Q: The target is a DUF7660 domain-containing protein from Burkholderiaceae: MTIDRKRVAEIKTREDFVDFMADFVKSIRNGGAIENNTVDSYLEAMASWVEDMDGYYKNMGIANEVKLDTMNWRVLADIVVAATMYE

The starting nanobody is: QLQLQESGPGLVKPSETLSLTCTVSGGSISNLGFLWSWIRQPPGKGLEWIGHINVYGKTKYNPSLENRVTISVDTSKNQFSLKLSSVTAADTAVYYCARVKYKSRGRFTFDYRGQGTLVTVSS

Predicted complex (target, then binder):
Amino acid sequence: MTIDRKRVAEIKTREDFVDFMADFVKSIRNGGAIENNTVDSYLEAMASWVEDMDGYYKNMGIANEVKLDTMNWRVLADIVVAATMYE
Amino acid sequence: QLQLQESGPGLVKPSETLSLTCTVSGGSISNLGFLWSWIRQPPGKGLEWIGHINVYGKTKYNPSLENRVTISVDTSKNQFSLKLSSVTAADTAVYYCARVKYKSRGRFTFDYRGQGTLVTVSS
């Protein structure tokens, strides 16, 4: 399964997010195996990611480029992707 | 299944630049949560971390090498690269490319590594 990081980083609007989600679903359906492939495992991973994600952005050197104190579609897209594989 | 393959010249002259490319197949270099790393093992010695680059283009280098190292990524070719300038015989080693997965609480683990390529620095 492949998700282009440039595409996620460019998400700014509600429409950008909807378009991203449509492509993400197609990617999964077209043979993308995901690690957290049950609803409960996915939701558990999502919660764990949201708890840790400020640390992720800091450790990846982009904390100054990602705002966590306001609603934004880019962070939501990161959450959706990370929940498929976060442990 | 993800595979990593090192390529580049096996012989480099002293004072020149060592240049290696890692080609990633069976997965995307652009995926969230990974570091793309270079490590090496000089003859008869342990593994030495050289540095890494992440999907956001941010690099980190071993302080002992940082003034000579550049790691870069080419997402269109699904490749990342190492350049090590001003090489000496001490840079003779088997060079490996590797993927590192982000774990919770800032932990990282190596999960895939290439077969390695020997680079000899010699006249």

How does it sit?

A: With each chain numbered sequentially, not by an antibody scheme, CDR1 rests Leu32 against target Trp49 and Ala82, CDR2 covers target Met60, and CDR3 reaches target Glu35 and Glu87. All structures and outcomes here are predictions, untested by experiment.

Q: Binder Ser28 touches target Thr2. Suppose the first round introduces S28R. What happens to binding?

A: It probably weakens relative to the parent, the best design so far. No reliable pose emerges to explain why.

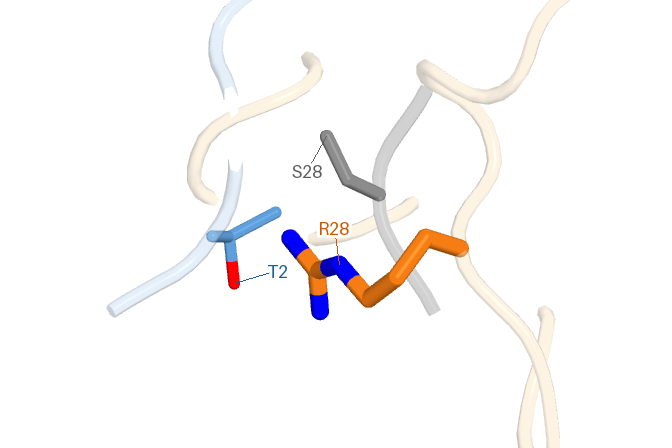
S28R is shown beside target Thr2, with the old side chain gray, the new one orange and target residues blue. Here and below, any dashes link polar atoms that lie close in one sampled model; only those that persist from model to model count as bonds in the text.

Q: Binder Lys58 lies against target Gly61 and Ile62 and pairs with Glu65. Would K58V bind better or worse?

A: Far worse, by prediction. Its placement is uncertain, but valine cannot form that salt bridge, a plausible cost.

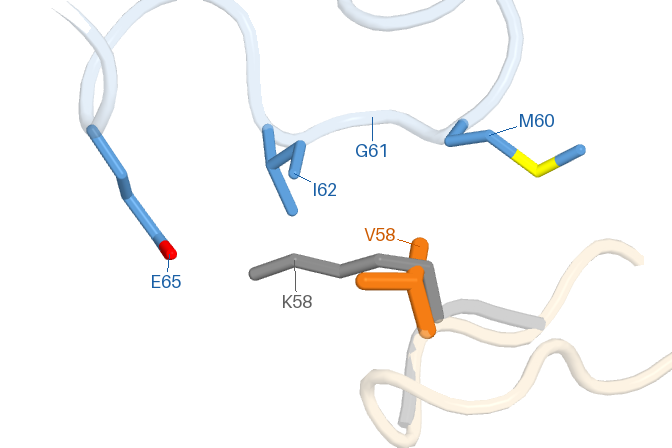
K58V is shown with target Gly61, Ile62 and Glu65.

Q: Binder Tyr102 hydrogen-bonds to target Asp52 and contacts Tyr56, Met60 and Tyr86. What is the consequence of Y102Q?

A: Greatly reduced predicted binding, with no dependable pose. Glutamine can hydrogen-bond, but presumably cannot replace the ring's broad surface.

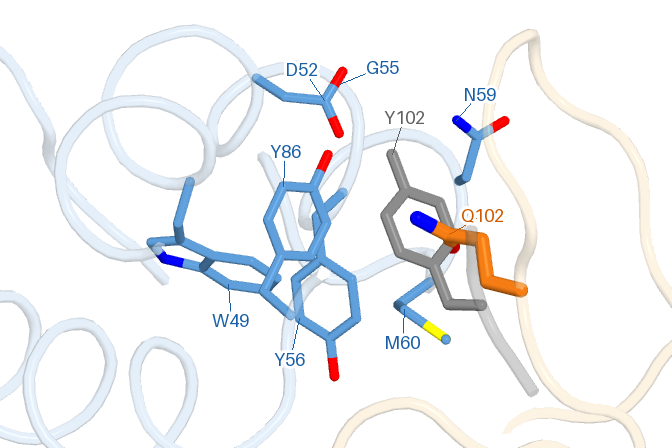
Y102Q is overlaid on the parent's pose, near target Asp52, Tyr56, Met60 and Tyr86.

Q: Binder Lys101 forms salt bridges with target Glu35 and Glu87. Does K101F bind more tightly or more loosely?

A: Much more loosely, the prediction says. The geometry is unresolved, but an uncharged ring probably suits these carboxylates poorly.

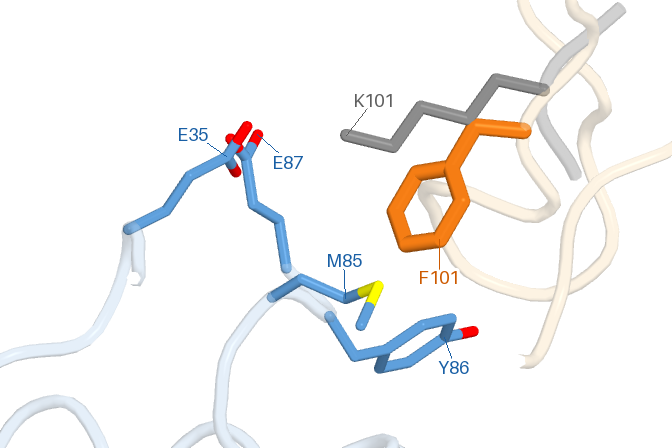
K101F is shown with target Glu35 and Glu87.

Q: Binder Asn31 hydrogen-bonds to the backbone of target Met1 and Ile3, while binder Gly57 has no steady contact. Would N31M with G57E make binding worse or better?

A: Better, as modelled, and both changes carry forward. Met31 grazes target Ile3 and Met85, Glu57 forms a salt bridge with target Arg5, and binder Leu32 gains target Val81. Either change could be responsible.

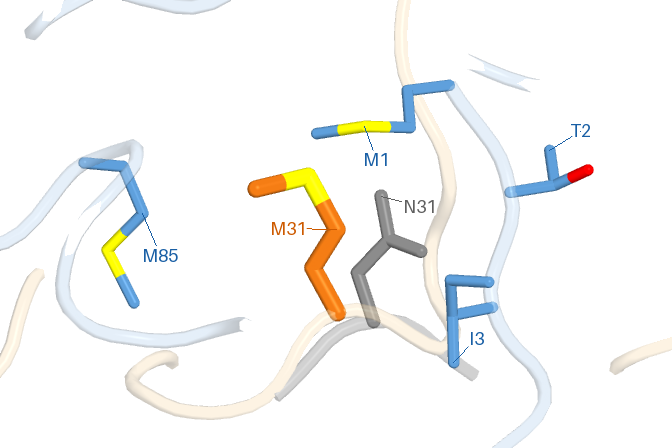
N31M is shown with target Met1, Ile3 and Met85.

Q: Binder Leu32 nestles among target Trp49, Tyr56, Asp78, Val81 and Ala82. Is L32K a gain-of-binding change?

A: No, a large loss is predicted. The lysine touches target Val8 and pairs with Asp78, but sits near positively charged Arg74. That repulsion and the lost hydrophobic packing probably outweigh the salt bridge.

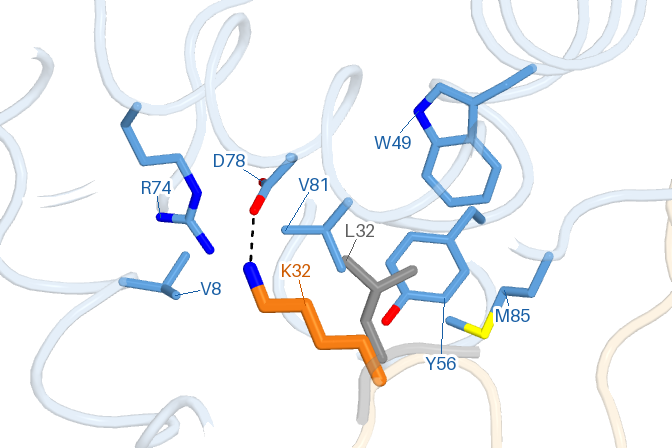
L32K is shown with target Val8, Trp49, Arg74 and Asp78.

Q: Binder Phe34 only brushes target Met60. What happens with F34V?

A: Binding is expected to weaken sharply, and no trustworthy pose emerges. So slight a contact doesn't explain this; perhaps the ring supports CDR1's shape.

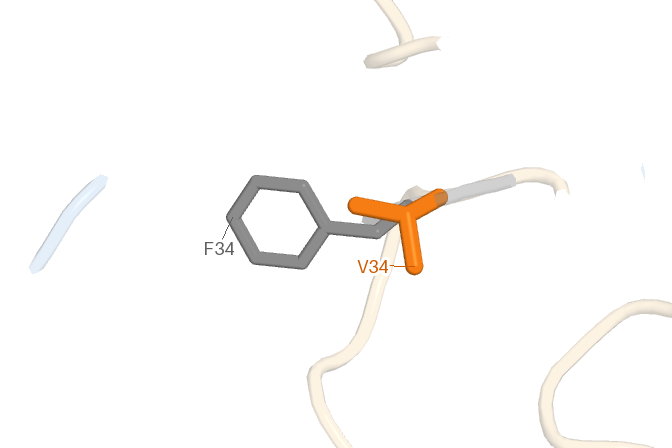
F34V is shown with no target residue near enough to draw.

Q: Binder Asn54 rests on target Met60 and hydrogen-bonds to its backbone. Would N54M bind better or worse?

A: Far worse than the parent, by prediction. The pose is uncertain, but methionine's side chain cannot donate that hydrogen bond, which may be the reason.

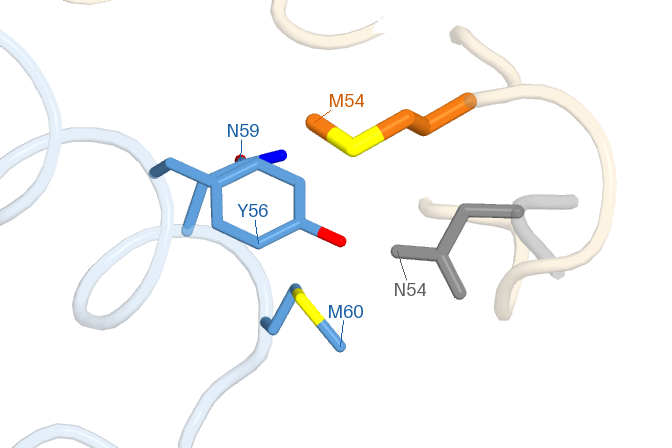
N54M is shown with target Tyr56, Asn59 and Met60.

Q: In this parent, Lys101 pairs with target Glu35 and Glu87 and bonds to the Met85 backbone. What does K101R do?

A: It enhances predicted binding and becomes the parent. Arginine keeps the same partners, while binder Ser104 gains target Tyr86 and binder Leu32 loses target Tyr56. Its broad guanidinium group may bridge those partners more comfortably.

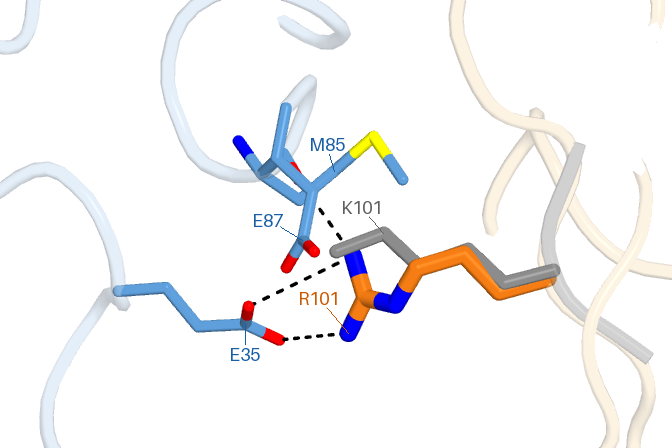
K101R is shown with target Glu35, Met85 and Glu87.

Q: Binder Arg101 holds that acidic pair, and binder Leu32 touches target Arg5, Trp49, Asp78, Val81 and Ala82. Does L32Q with R101N bind more tightly or more loosely?

A: Far more loosely, as computed, with no settled pose. A hydrophobic anchor and a positive charge disappear together, so their effects cannot be separated.

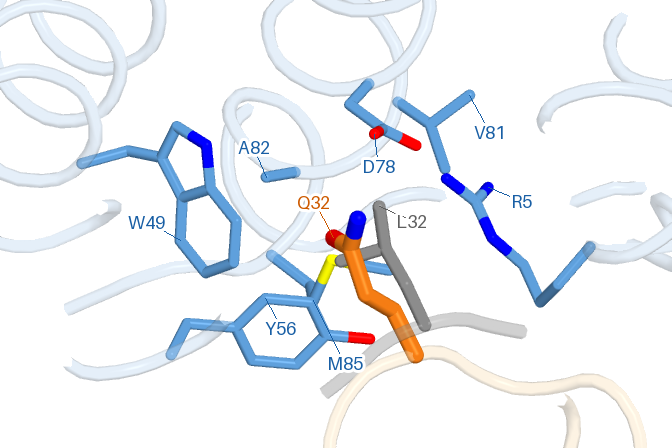
L32Q is shown with target Trp49, Asp78, Val81 and Ala82.

Q: Binder Phe34 now leans on target Met85. Would F34Y make binding worse or better?

A: Worse, according to the prediction. Tyrosine only skims Met85, and its hydroxyl may be awkward to accommodate.

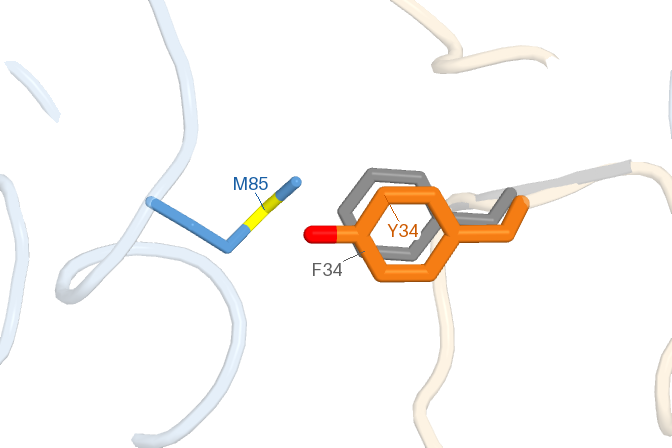
F34Y is shown with target Met85.

Q: The backbone of binder Gly33 hydrogen-bonds to target Tyr56. Should G33V count as a gain?

A: Yes, it gains predicted binding and is kept. Valine meets target Trp49, Ala82 and Tyr86, probably filling hydrophobic space that glycine leaves empty. The backbone of binder Leu32 now bonds to target Tyr56, and binder Ser30 to the backbone of target Ile3, though binder Ser28, Lys58 and Lys103 lose some packing.

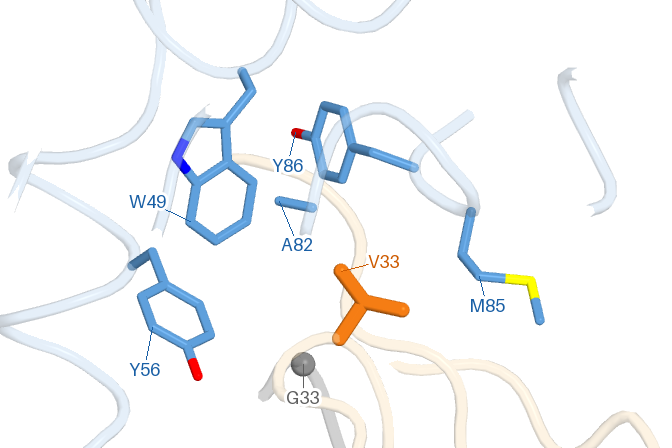
G33V is shown with target Trp49, Tyr56, Ala82 and Tyr86.

Q: Binder Asn54 still bonds to the backbone of target Met60. Suppose this round puts N54M into the new parent?

A: Modelled binding again falls steeply. Methionine touches target Arg5 and Met60 without the backbone bond, and binder Tyr56 loses its hold on target Tyr56 and Met60. Asparagine seems to help position CDR2.

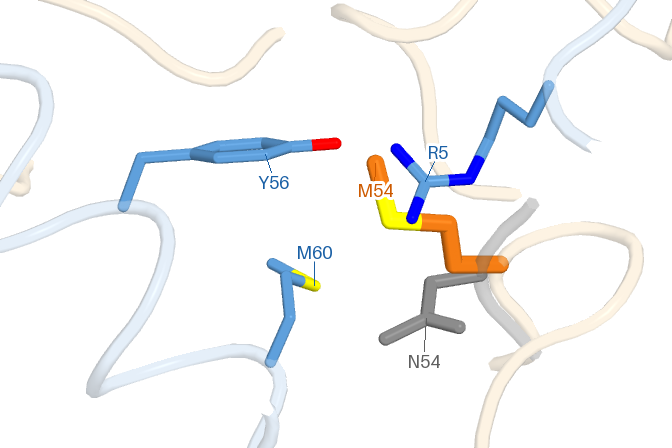
N54M is shown with target Arg5, Tyr56 and Met60.

Q: Binder Val33 sits against target Trp49, Ala82 and Tyr86. Would V33F bind better or worse?

A: Far worse, by prediction. The ring adds target Tyr56, Asp78, Val81 and Met85 but leaves Tyr86, while binder Ser30 loses its bond to target Ile3 and binder Met31 loses target Val81 and Ala82. The extra bulk probably displaces its neighbours.

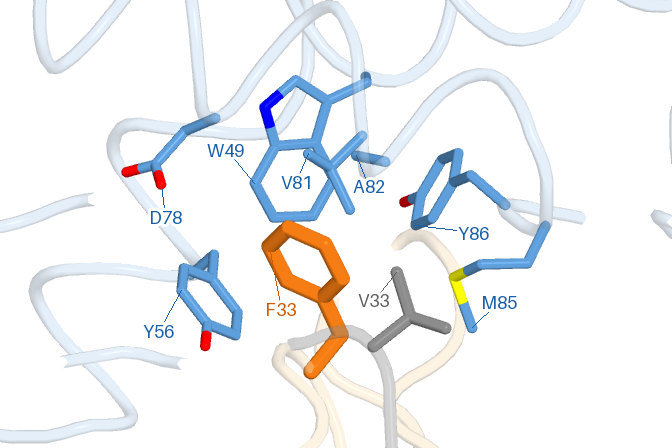
V33F is shown with target Trp49, Val81, Ala82 and Tyr86.

Q: Binder Arg101 engages target Glu35, Glu87 and the Met85 backbone. What follows from R101K?

A: Reduced predicted binding. Lysine keeps the Glu35 and Met85 bonds and touches Glu87, but without a salt bridge to it, consistent with arginine spanning this site better.

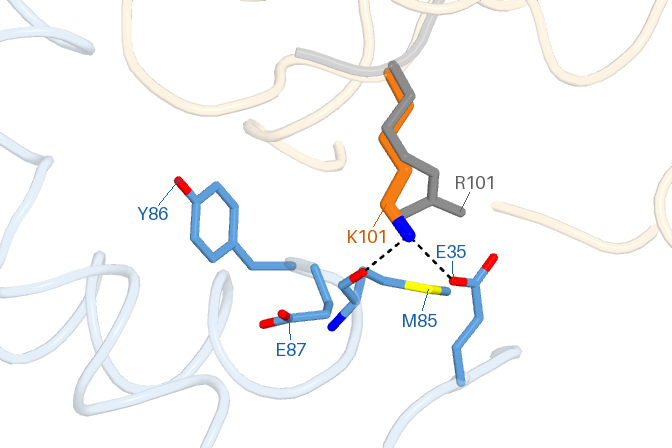
R101K is shown with target Glu35, Met85 and Glu87.

Q: Binder Val55 lies against target Arg5. Does V55E bind more tightly or more loosely?

A: Much more loosely, as modelled. Glutamate hydrogen-bonds to target Tyr56 and touches Arg5 without forming a salt bridge. Binder Leu32 and Ser30 lose their bonds to target Tyr56 and Ile3, so it may unsettle CDR1.

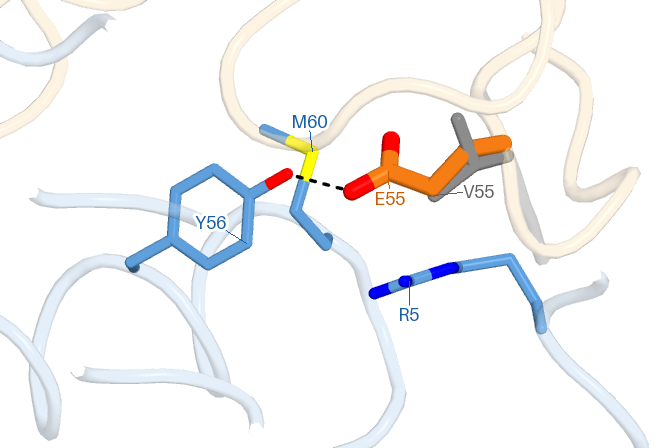
V55E is shown with target Arg5, Tyr56 and Met60.

Q: Which design comes out best overall?

A: The one carrying N31M, G33V, G57E and K101R, predicted to bind far better than the start: QLQLQESGPGLVKPSETLSLTCTVSGGSISMLVFLWSWIRQPPGKGLEWIGHINVYEKTKYNPSLENRVTISVDTSKNQFSLKLSSVTAADTAVYYCARVRYKSRGRFTFDYRGQGTLVTVSS

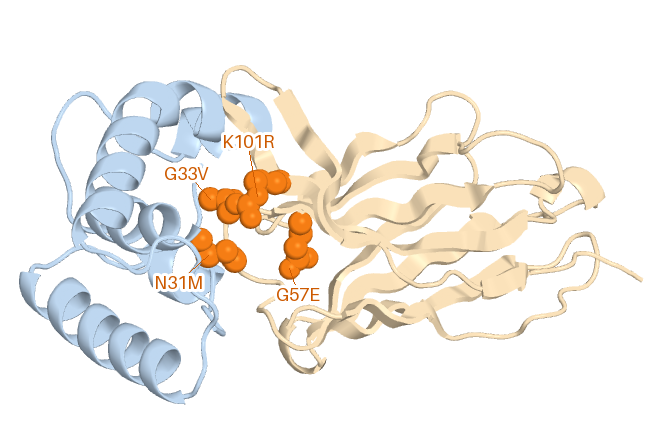
The final complex shows the target pale blue, the binder pale orange and side chains differing from the start as orange spheres.

Q: What does this target want from a binder?

A: The predictions favor medium-sized hydrophobic side chains, Leu32 and Val33, against target Trp49 and Ala82, with Met31 and Phe34 beside target Met85. Around target Met60, they favor Asn54 for its backbone hydrogen bond and the rings of binder Tyr56 and Tyr102. Target Glu35 and Glu87 call for a positive charge at binder position 101, preferably arginine.

They disfavor lysine at binder position 32, glutamate at 55, arginine at 28, a bulky ring at 33, and valine or tyrosine at 34. Valine at 58 also fares poorly, although Lys58 has no steady contact in the final complex. A new contact seems to be worth little if it costs neighbouring residues their key bonds.